Biochemist: A tryptophan lies at one edge of this site, in a helical surface rich in acidic side chains. The target is an RNA polymerase sigma-70 factor from Bacteroidota.

Its sequence is: MDELQFSTLIDQHQAMIWRVCRLYCNHAEDREDLFQEIAIKLWQSQASFRGDAKFTTWMYRIALNTAITSLRRRRPAVSYPGEVPDVAAELPDEEAAERYEKLSSAIRLLDDTEKALITLYLEGMSYAEIAEALGITENYTGVKLSRIKDKLKTMVNR

The starting minibinder, 87 residues long, is: GLRLMLRLIRRFRESVAEARRRAERGENRAEIESIIKVLFIALEFRVKRYIEENSDDPEAVRRVEEAFERARRAFESFLALVARLNQ

The two are predicted to dock like this:
Amino acid sequence: MDELQFSTLIDQHQAMIWRVCRLYCNHAEDREDLFQEIAIKLWQSQASFRGDAKFTTWMYRIALNTAITSLRRRRPAVSYPGEVPDVAAELPDEEAAERYEKLSSAIRLLDDTEKALITLYLEGMSYAEIAEALGITENYTGVKLSRIKDKLKTMVNR
Amino acid sequence: GLRLMLRLIRRFRESVAEARRRAERGENRAEIESIIKVLFIALEFRVKRYIEENSDDPEAVRRVEEAFERARRAFESFLALVARLNQ
């Protein structure tokens, strides 16, 4: 795949990559840097991709691994206070906007692996696809997602 | 916003400058060239989208267009350098 074909494909799927960046980075400048890092890693890793049926699974694997590795290099010990200007495109319904913000905030409190699992699930991937992307068993995927859903429900409904 | 877009363009020029130094040292020129092309094309998509979304702010658009033109010239100069080094 040449540079133009590749860059066009990344642009077509950029919403997915941005969701990963927003999940792991709070500051806009860090998100831009992470996006670029993911794009480079995807380019360098494209020889590992062999079929179109799993392209988005492969993309998520690379993006999530890159994000987690990048965070470990950047943030050895200090957590920020949670002051983030939301991506508040204000929703027309104040109640829907509040529910969305609560869920997003809860997901951001999950650990790196839990974030990866729930993100892939919400993107509509099957348990088998998630298991393959993360290098875990399908049974473990189901158990962890059940636990994550319960944790999120508790966080949002408090 | 405008500040983030200008930063992204500046970061691309920094990437080109580092790529020039690596190419002059004889490091993996073909891979470096491909990465810079990928980054430039991605930047081009982002600039186009910014201009479309901010057409009601002509001063911001002008600033982004000027910054991007400098980045395009740096990119083209880099490609010319790599072509000379491969002779």

How do they meet?

Structural biologist: That tryptophan, target W43, touches S34 and V38 on the binder's second helix, which supplies most of the interface. The binder's first helix faces target A28, E29 and D33. All the structures and outcomes here are computed, with nothing measured at the bench. Each design is made from and compared with the working design, the best one so far.

Biochemist: Binder L8, on the first helix, only grazes target E32 and Q36. What does L8A do?

Structural biologist: The ranking hardly moves, so the start remains the working design. Alanine still brushes target E32, and binder S15 gains a hydrogen bond to target Q36. Meanwhile, target E29 loses its packing with binder L4 and its salt bridge with binder R7, so the changes may cancel.

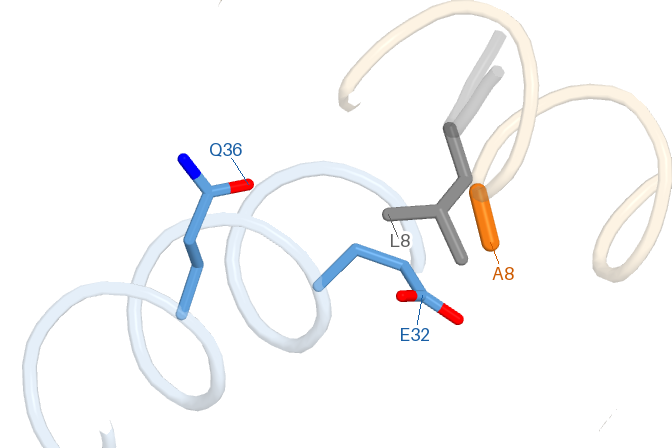
L8A beside target E32 and Q36, with the old side chain gray, the new one orange and target residues blue. Here and below, any dashes link polar atoms that lie close in one sampled model; some don't hold up in repeat predictions, and the text doesn't count them.

Biochemist: On the second helix, binder I41 rests against target E3, L4 and S7. How does I41L fare?

Structural biologist: It ranks lower and is dropped. No reliable bound arrangement is predicted, so there are no new contacts to read. Leucine has the same size and similar hydrophobicity, which suggests that shape matters.

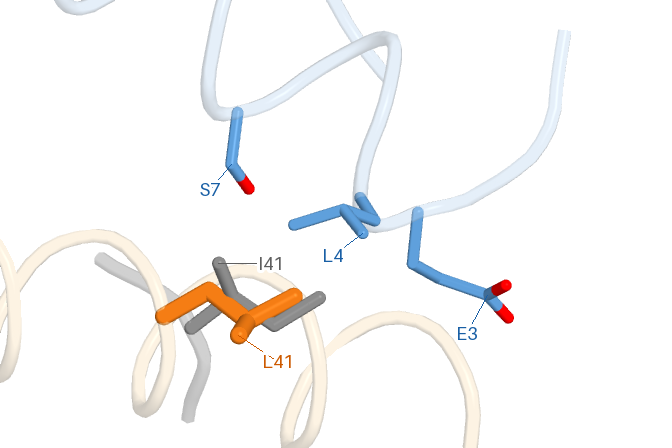
I41L with target E3, L4 and S7.

Biochemist: Binder R49 forms a salt bridge with target D11 and a hydrogen bond with Q14. What about R49M?

Structural biologist: That design ranks lower, and its placement on the target is uncertain. Methionine is long but lacks arginine's charge and hydrogen-bond donors, so it probably cannot serve those polar partners. R49 stays.

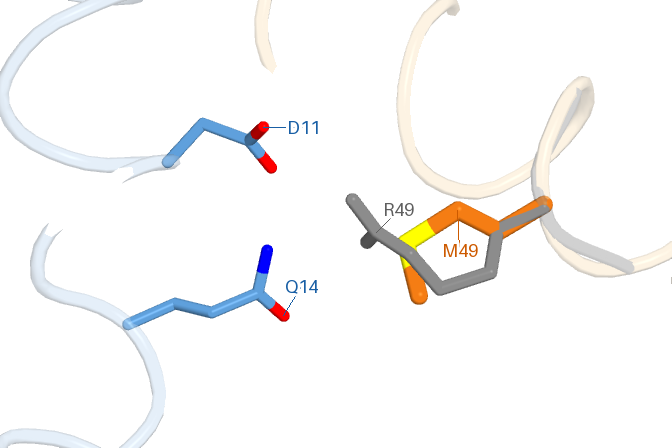
R49M laid onto the earlier design's pose, near target D11 and Q14.

Biochemist: Suppose the isoleucine against target E3, L4 and S7 becomes lysine, I41K?

Structural biologist: It ranks below the working design, with no trustworthy pose. Lysine could in principle pair with target E3, but a flexible, charged chain is probably a poor substitute for compact nonpolar packing.

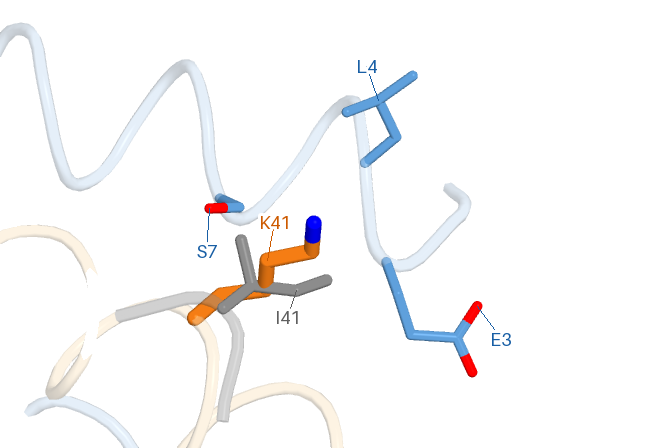
I41K alongside target E3, L4 and S7.

Biochemist: One turn along, binder F45 lies across target S7, T8 and D11. What happens with F45M?

Structural biologist: It ranks about level and is not kept. Methionine still reaches target S7 and D11, though not T8, so the aromatic ring appears dispensable.

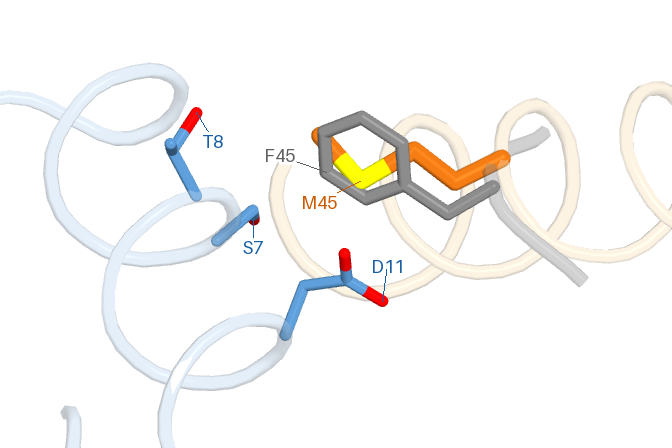
F45M next to target S7, T8 and D11.

Biochemist: And I41T, back at the isoleucine touching target E3, L4 and S7?

Structural biologist: It comes out lower, and the complex is poorly defined, so I41 is retained. Threonine shares isoleucine's branch at the beta carbon but is smaller and polar. Branching alone is apparently not enough.

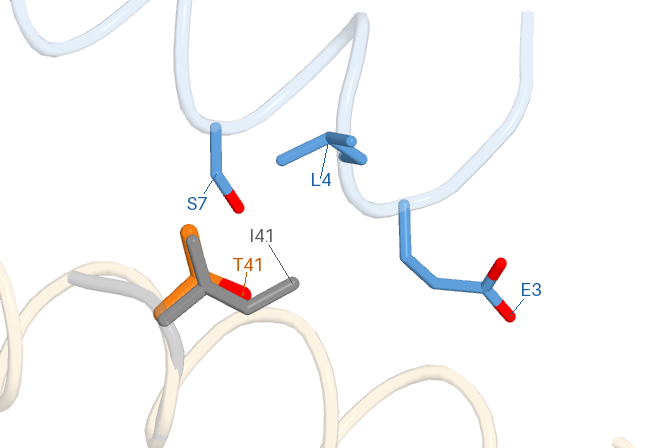
I41T laid onto the earlier design's pose, with target E3, L4 and S7.

Biochemist: V38S/I41M changes that isoleucine together with binder V38, which sits against target E3, F6 and W43. Where does the pair land?

Structural biologist: Lower, without a dependable pose, and both replacements are discarded. Serine may leave the target's aromatic rings poorly covered, and methionine may fit less well than isoleucine, but their effects cannot be separated.

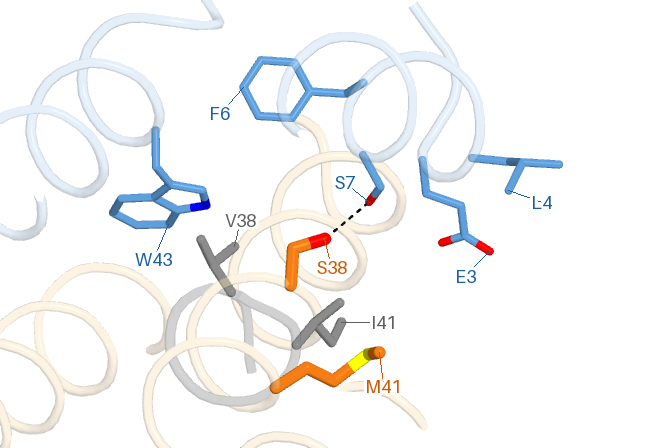
V38S/I41M with target E3, L4, F6, S7 and W43.

Biochemist: L4N/R49T involves both helices. Binder L4 touches target A28 and E29, while binder R49 engages target D11 and Q14. What is the result?

Structural biologist: This ranks lower, leaving the start in place. The prediction settles on no clear complex. Losing the arginine's charge would fit the R49M result, though the polar asparagine could also contribute.

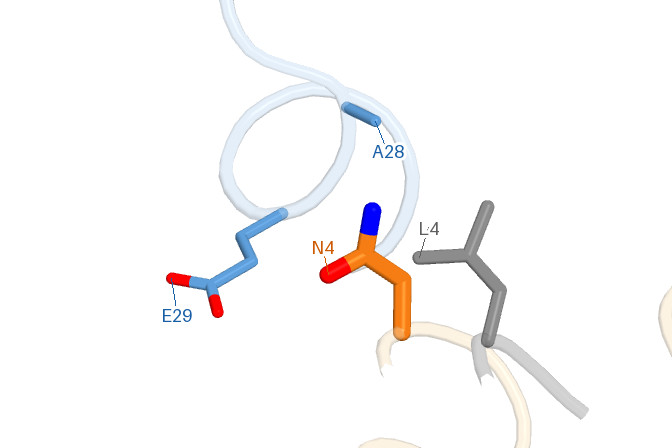
L4N near target A28 and E29.

Biochemist: Binder R7 lies against target E29 and forms salt bridges with E29 and D33. Binder E33, on the second helix, has no steady partner on the target. What does R7Y/E33A do?

Structural biologist: It ranks higher and becomes the working design. Tyrosine rests against target E29 and D33 and hydrogen-bonds to D33. Binder L8 now packs against target E32, while binder E31 loses its hydrogen bond to target Q44. The ring may offer a broader surface while keeping a polar link, and removing a glutamate may reduce repulsion from this acidic site. Neither replacement can take the credit alone.

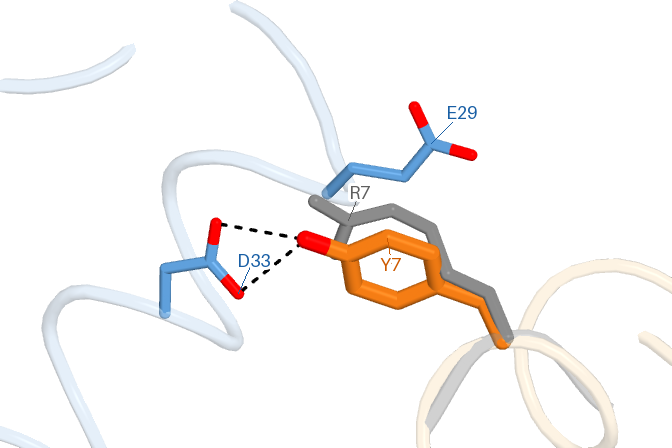
R7Y beside target E29 and D33.

Biochemist: With binder L8 now against target E32, how does L8A fare in this background?

Structural biologist: Here it ranks higher and is carried forward. Alanine only skims target E32, but binder Y7 now reaches that glutamate, binder S15 hydrogen-bonds to target Q36, and binder R46 meets target W18. The smaller side chain probably lets its neighbours settle closer. The same replacement is neutral in the starting design, so its value depends on context.

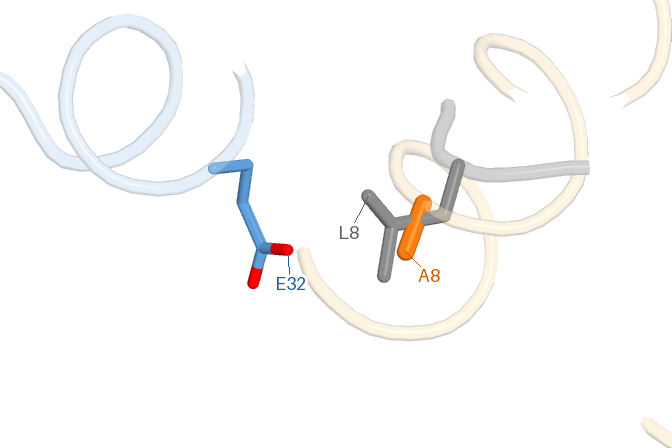
L8A with target E32.

Biochemist: Binder A42, in the middle of the second helix's contact face, scarcely reaches target S7. What about A42L?

Structural biologist: The design ranks higher, so leucine joins the working design. It contacts target S7, I10 and D11, and likely fills space that alanine leaves empty, giving the target's isoleucine a nonpolar partner.

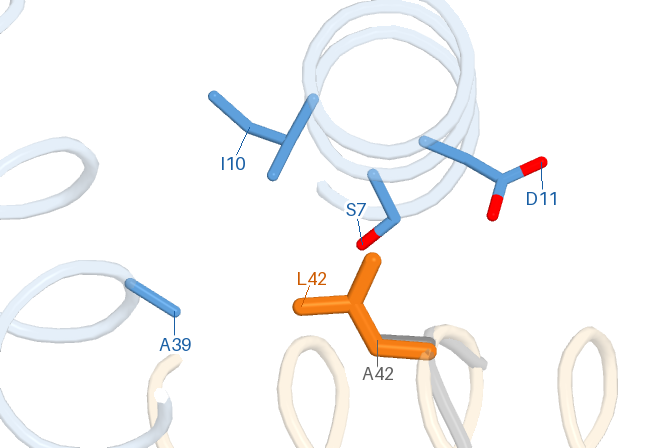
A42L among target S7, I10, D11 and A39.

Biochemist: Binder E31 now only brushes target Q44, and binder F45 still covers target S7, T8 and D11. How does E31D/F45A compare?

Structural biologist: It is roughly a tie, and neither replacement is kept. Aspartate makes no lasting target contact, and alanine just grazes target D11. The lost packing does not show in the ranking, which agrees with F45M in suggesting that the ring contributes little.

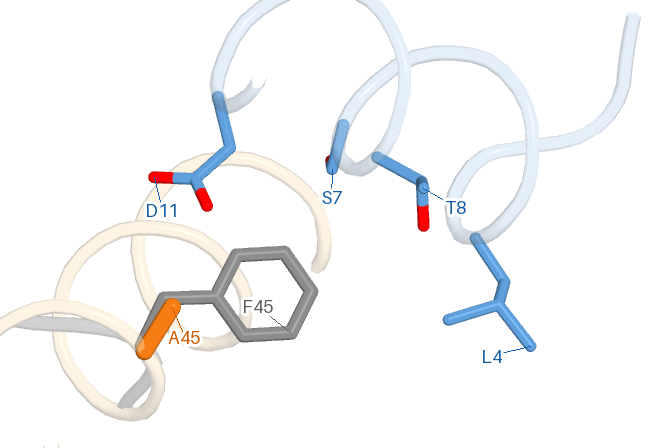
F45A with target L4, S7, T8 and D11.

Biochemist: On the first helix, binder L4 leans on target A28. What does L4M change?

Structural biologist: Little in rank, so leucine stays. Methionine touches both target A28 and E29, but the added contact brings no evident gain in predicted binding.

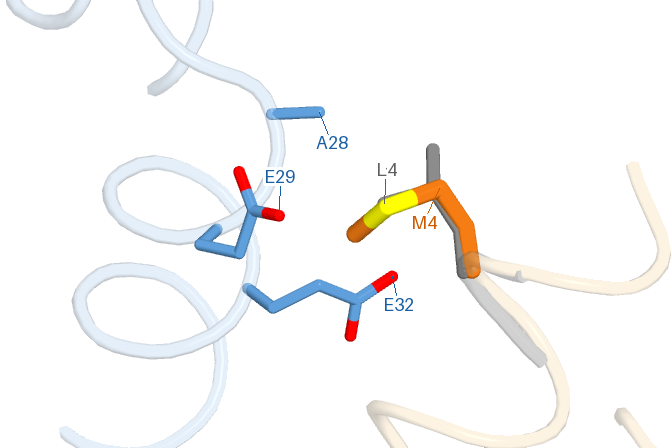
L4M near target A28, E29 and E32.

Biochemist: And A8V, where the binder's alanine only skims target E32?

Structural biologist: It ranks about the same, and alanine remains. Valine and binder L4 both pack against target E32, but binder Y7 loses that contact. Binder L42 also lets go of target D11, and binder R46 of target W18. The gains and losses plausibly balance.

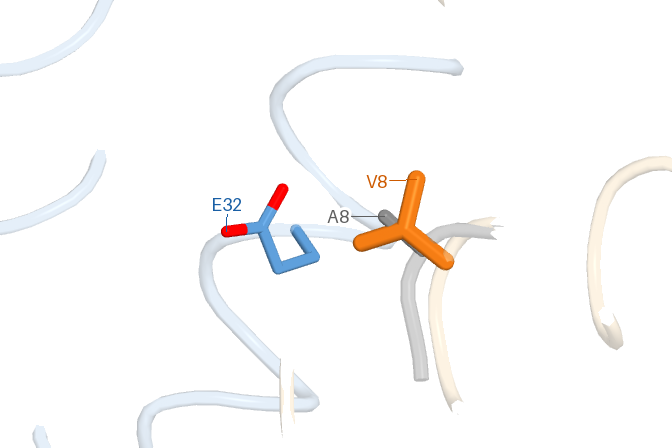
A8V beside target E32.

Biochemist: Binder R3 has a salt bridge to target E29, next to binder L4 on target A28. What comes of R3K/L4F?

Structural biologist: The ranking holds steady, and the working design is unchanged. Lysine finds no stable partner, while phenylalanine reaches target W18, A28 and E32. Binder R11 gains packing with target E32, and binder I35 loses it with target Q44. The larger ring may offset the lost salt bridge, or both may matter little.

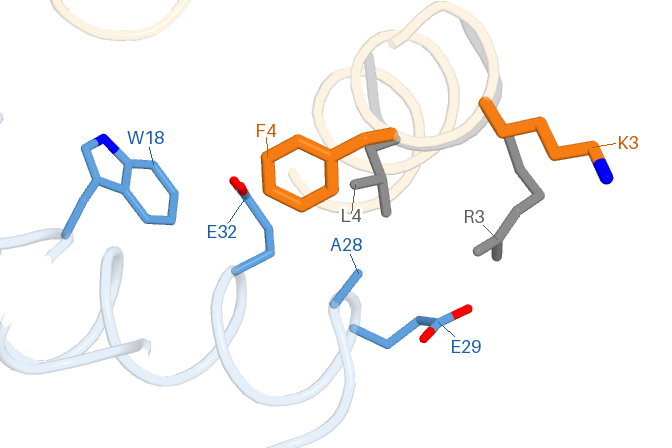
R3K/L4F with target W18, A28, E29 and E32.

Biochemist: Binder L42 sits against target S7, I10 and D11. How does L42M rank?

Structural biologist: About equal, so leucine is retained. Methionine keeps target S7 and I10 and trades D11 for F35 and A39. Either nonpolar chain seems able to fill this space.

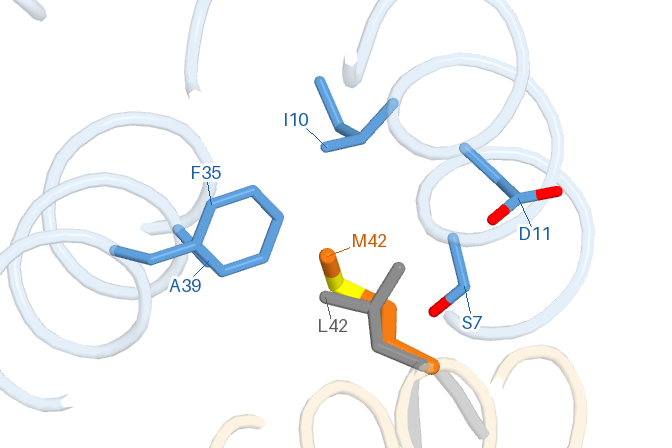
L42M among target S7, I10, D11, F35 and A39.

Biochemist: Binder A8 grazes target E32, and binder R46 forms a salt bridge with that glutamate while lying against target W18. What does A8L/R46M do?

Structural biologist: It ranks lower and is set aside. Leucine contacts target Q36, methionine meets target F35 in place of the arginine's partners, and binder L42 loses target D11. The missing salt bridge may hurt, but leucine at binder position 8 also trails alanine in an earlier background, so R46M cannot be singled out.

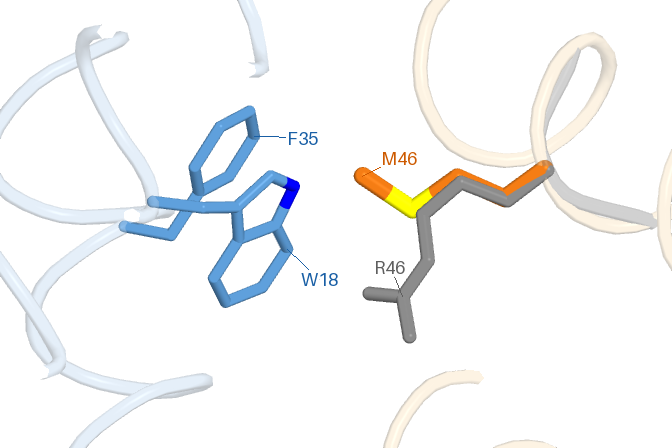
R46M near target W18 and F35, with the old binder laid onto the new pose.

Biochemist: Which design is best overall?

Structural biologist: The one carrying R7Y/L8A/E33A/A42L. It ranks far higher than the start, and its interface is predicted with confidence.

Its sequence is: GLRLMLYAIRRFRESVAEARRRAERGENRAEIASIIKVLFILLEFRVKRYIEENSDDPEAVRRVEEAFERARRAFESFLALVARLNQ

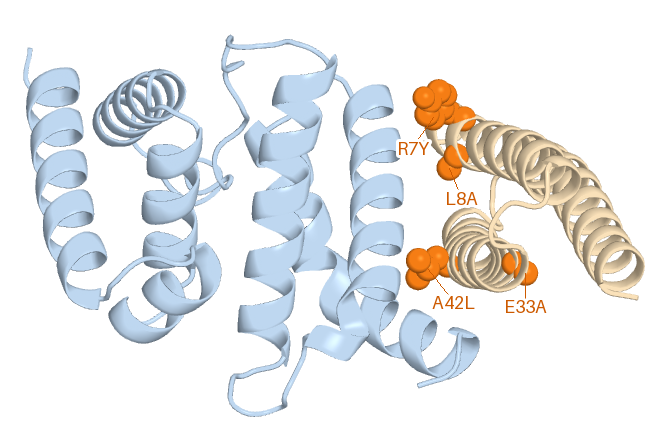
The whole final complex, with the target pale blue, the binder pale orange and the side chains that differ from the start as orange spheres.

Biochemist: So what does this target want from a binder?

Structural biologist: The predictions favor a nonpolar stripe on the binder's second helix. Binder I35 and L39 cover target I40, binder V38 meets target W43, and leucine or methionine at binder position 42 reaches target I10. Against target E3, L4 and S7, binder position 41 prefers isoleucine to leucine, lysine or threonine.

Around that stripe, they favor arginines facing acids: binder R49, R46 and R11 pair with target D11, E32 and D33 respectively, though only R49 is tested alone. On the binder's first helix, they favor tyrosine at position 7, introduced together with E33A, beside a small residue such as alanine or valine at position 8. Binder position 45 tolerates smaller side chains, and position 4 accepts other large nonpolar ones.

The predictions argue against replacing binder I41 or removing the charge of binder R49. Less certainly, because the evidence comes from paired replacements, they also disfavor polar residues at binder positions 4 and 38 and the loss of binder R46.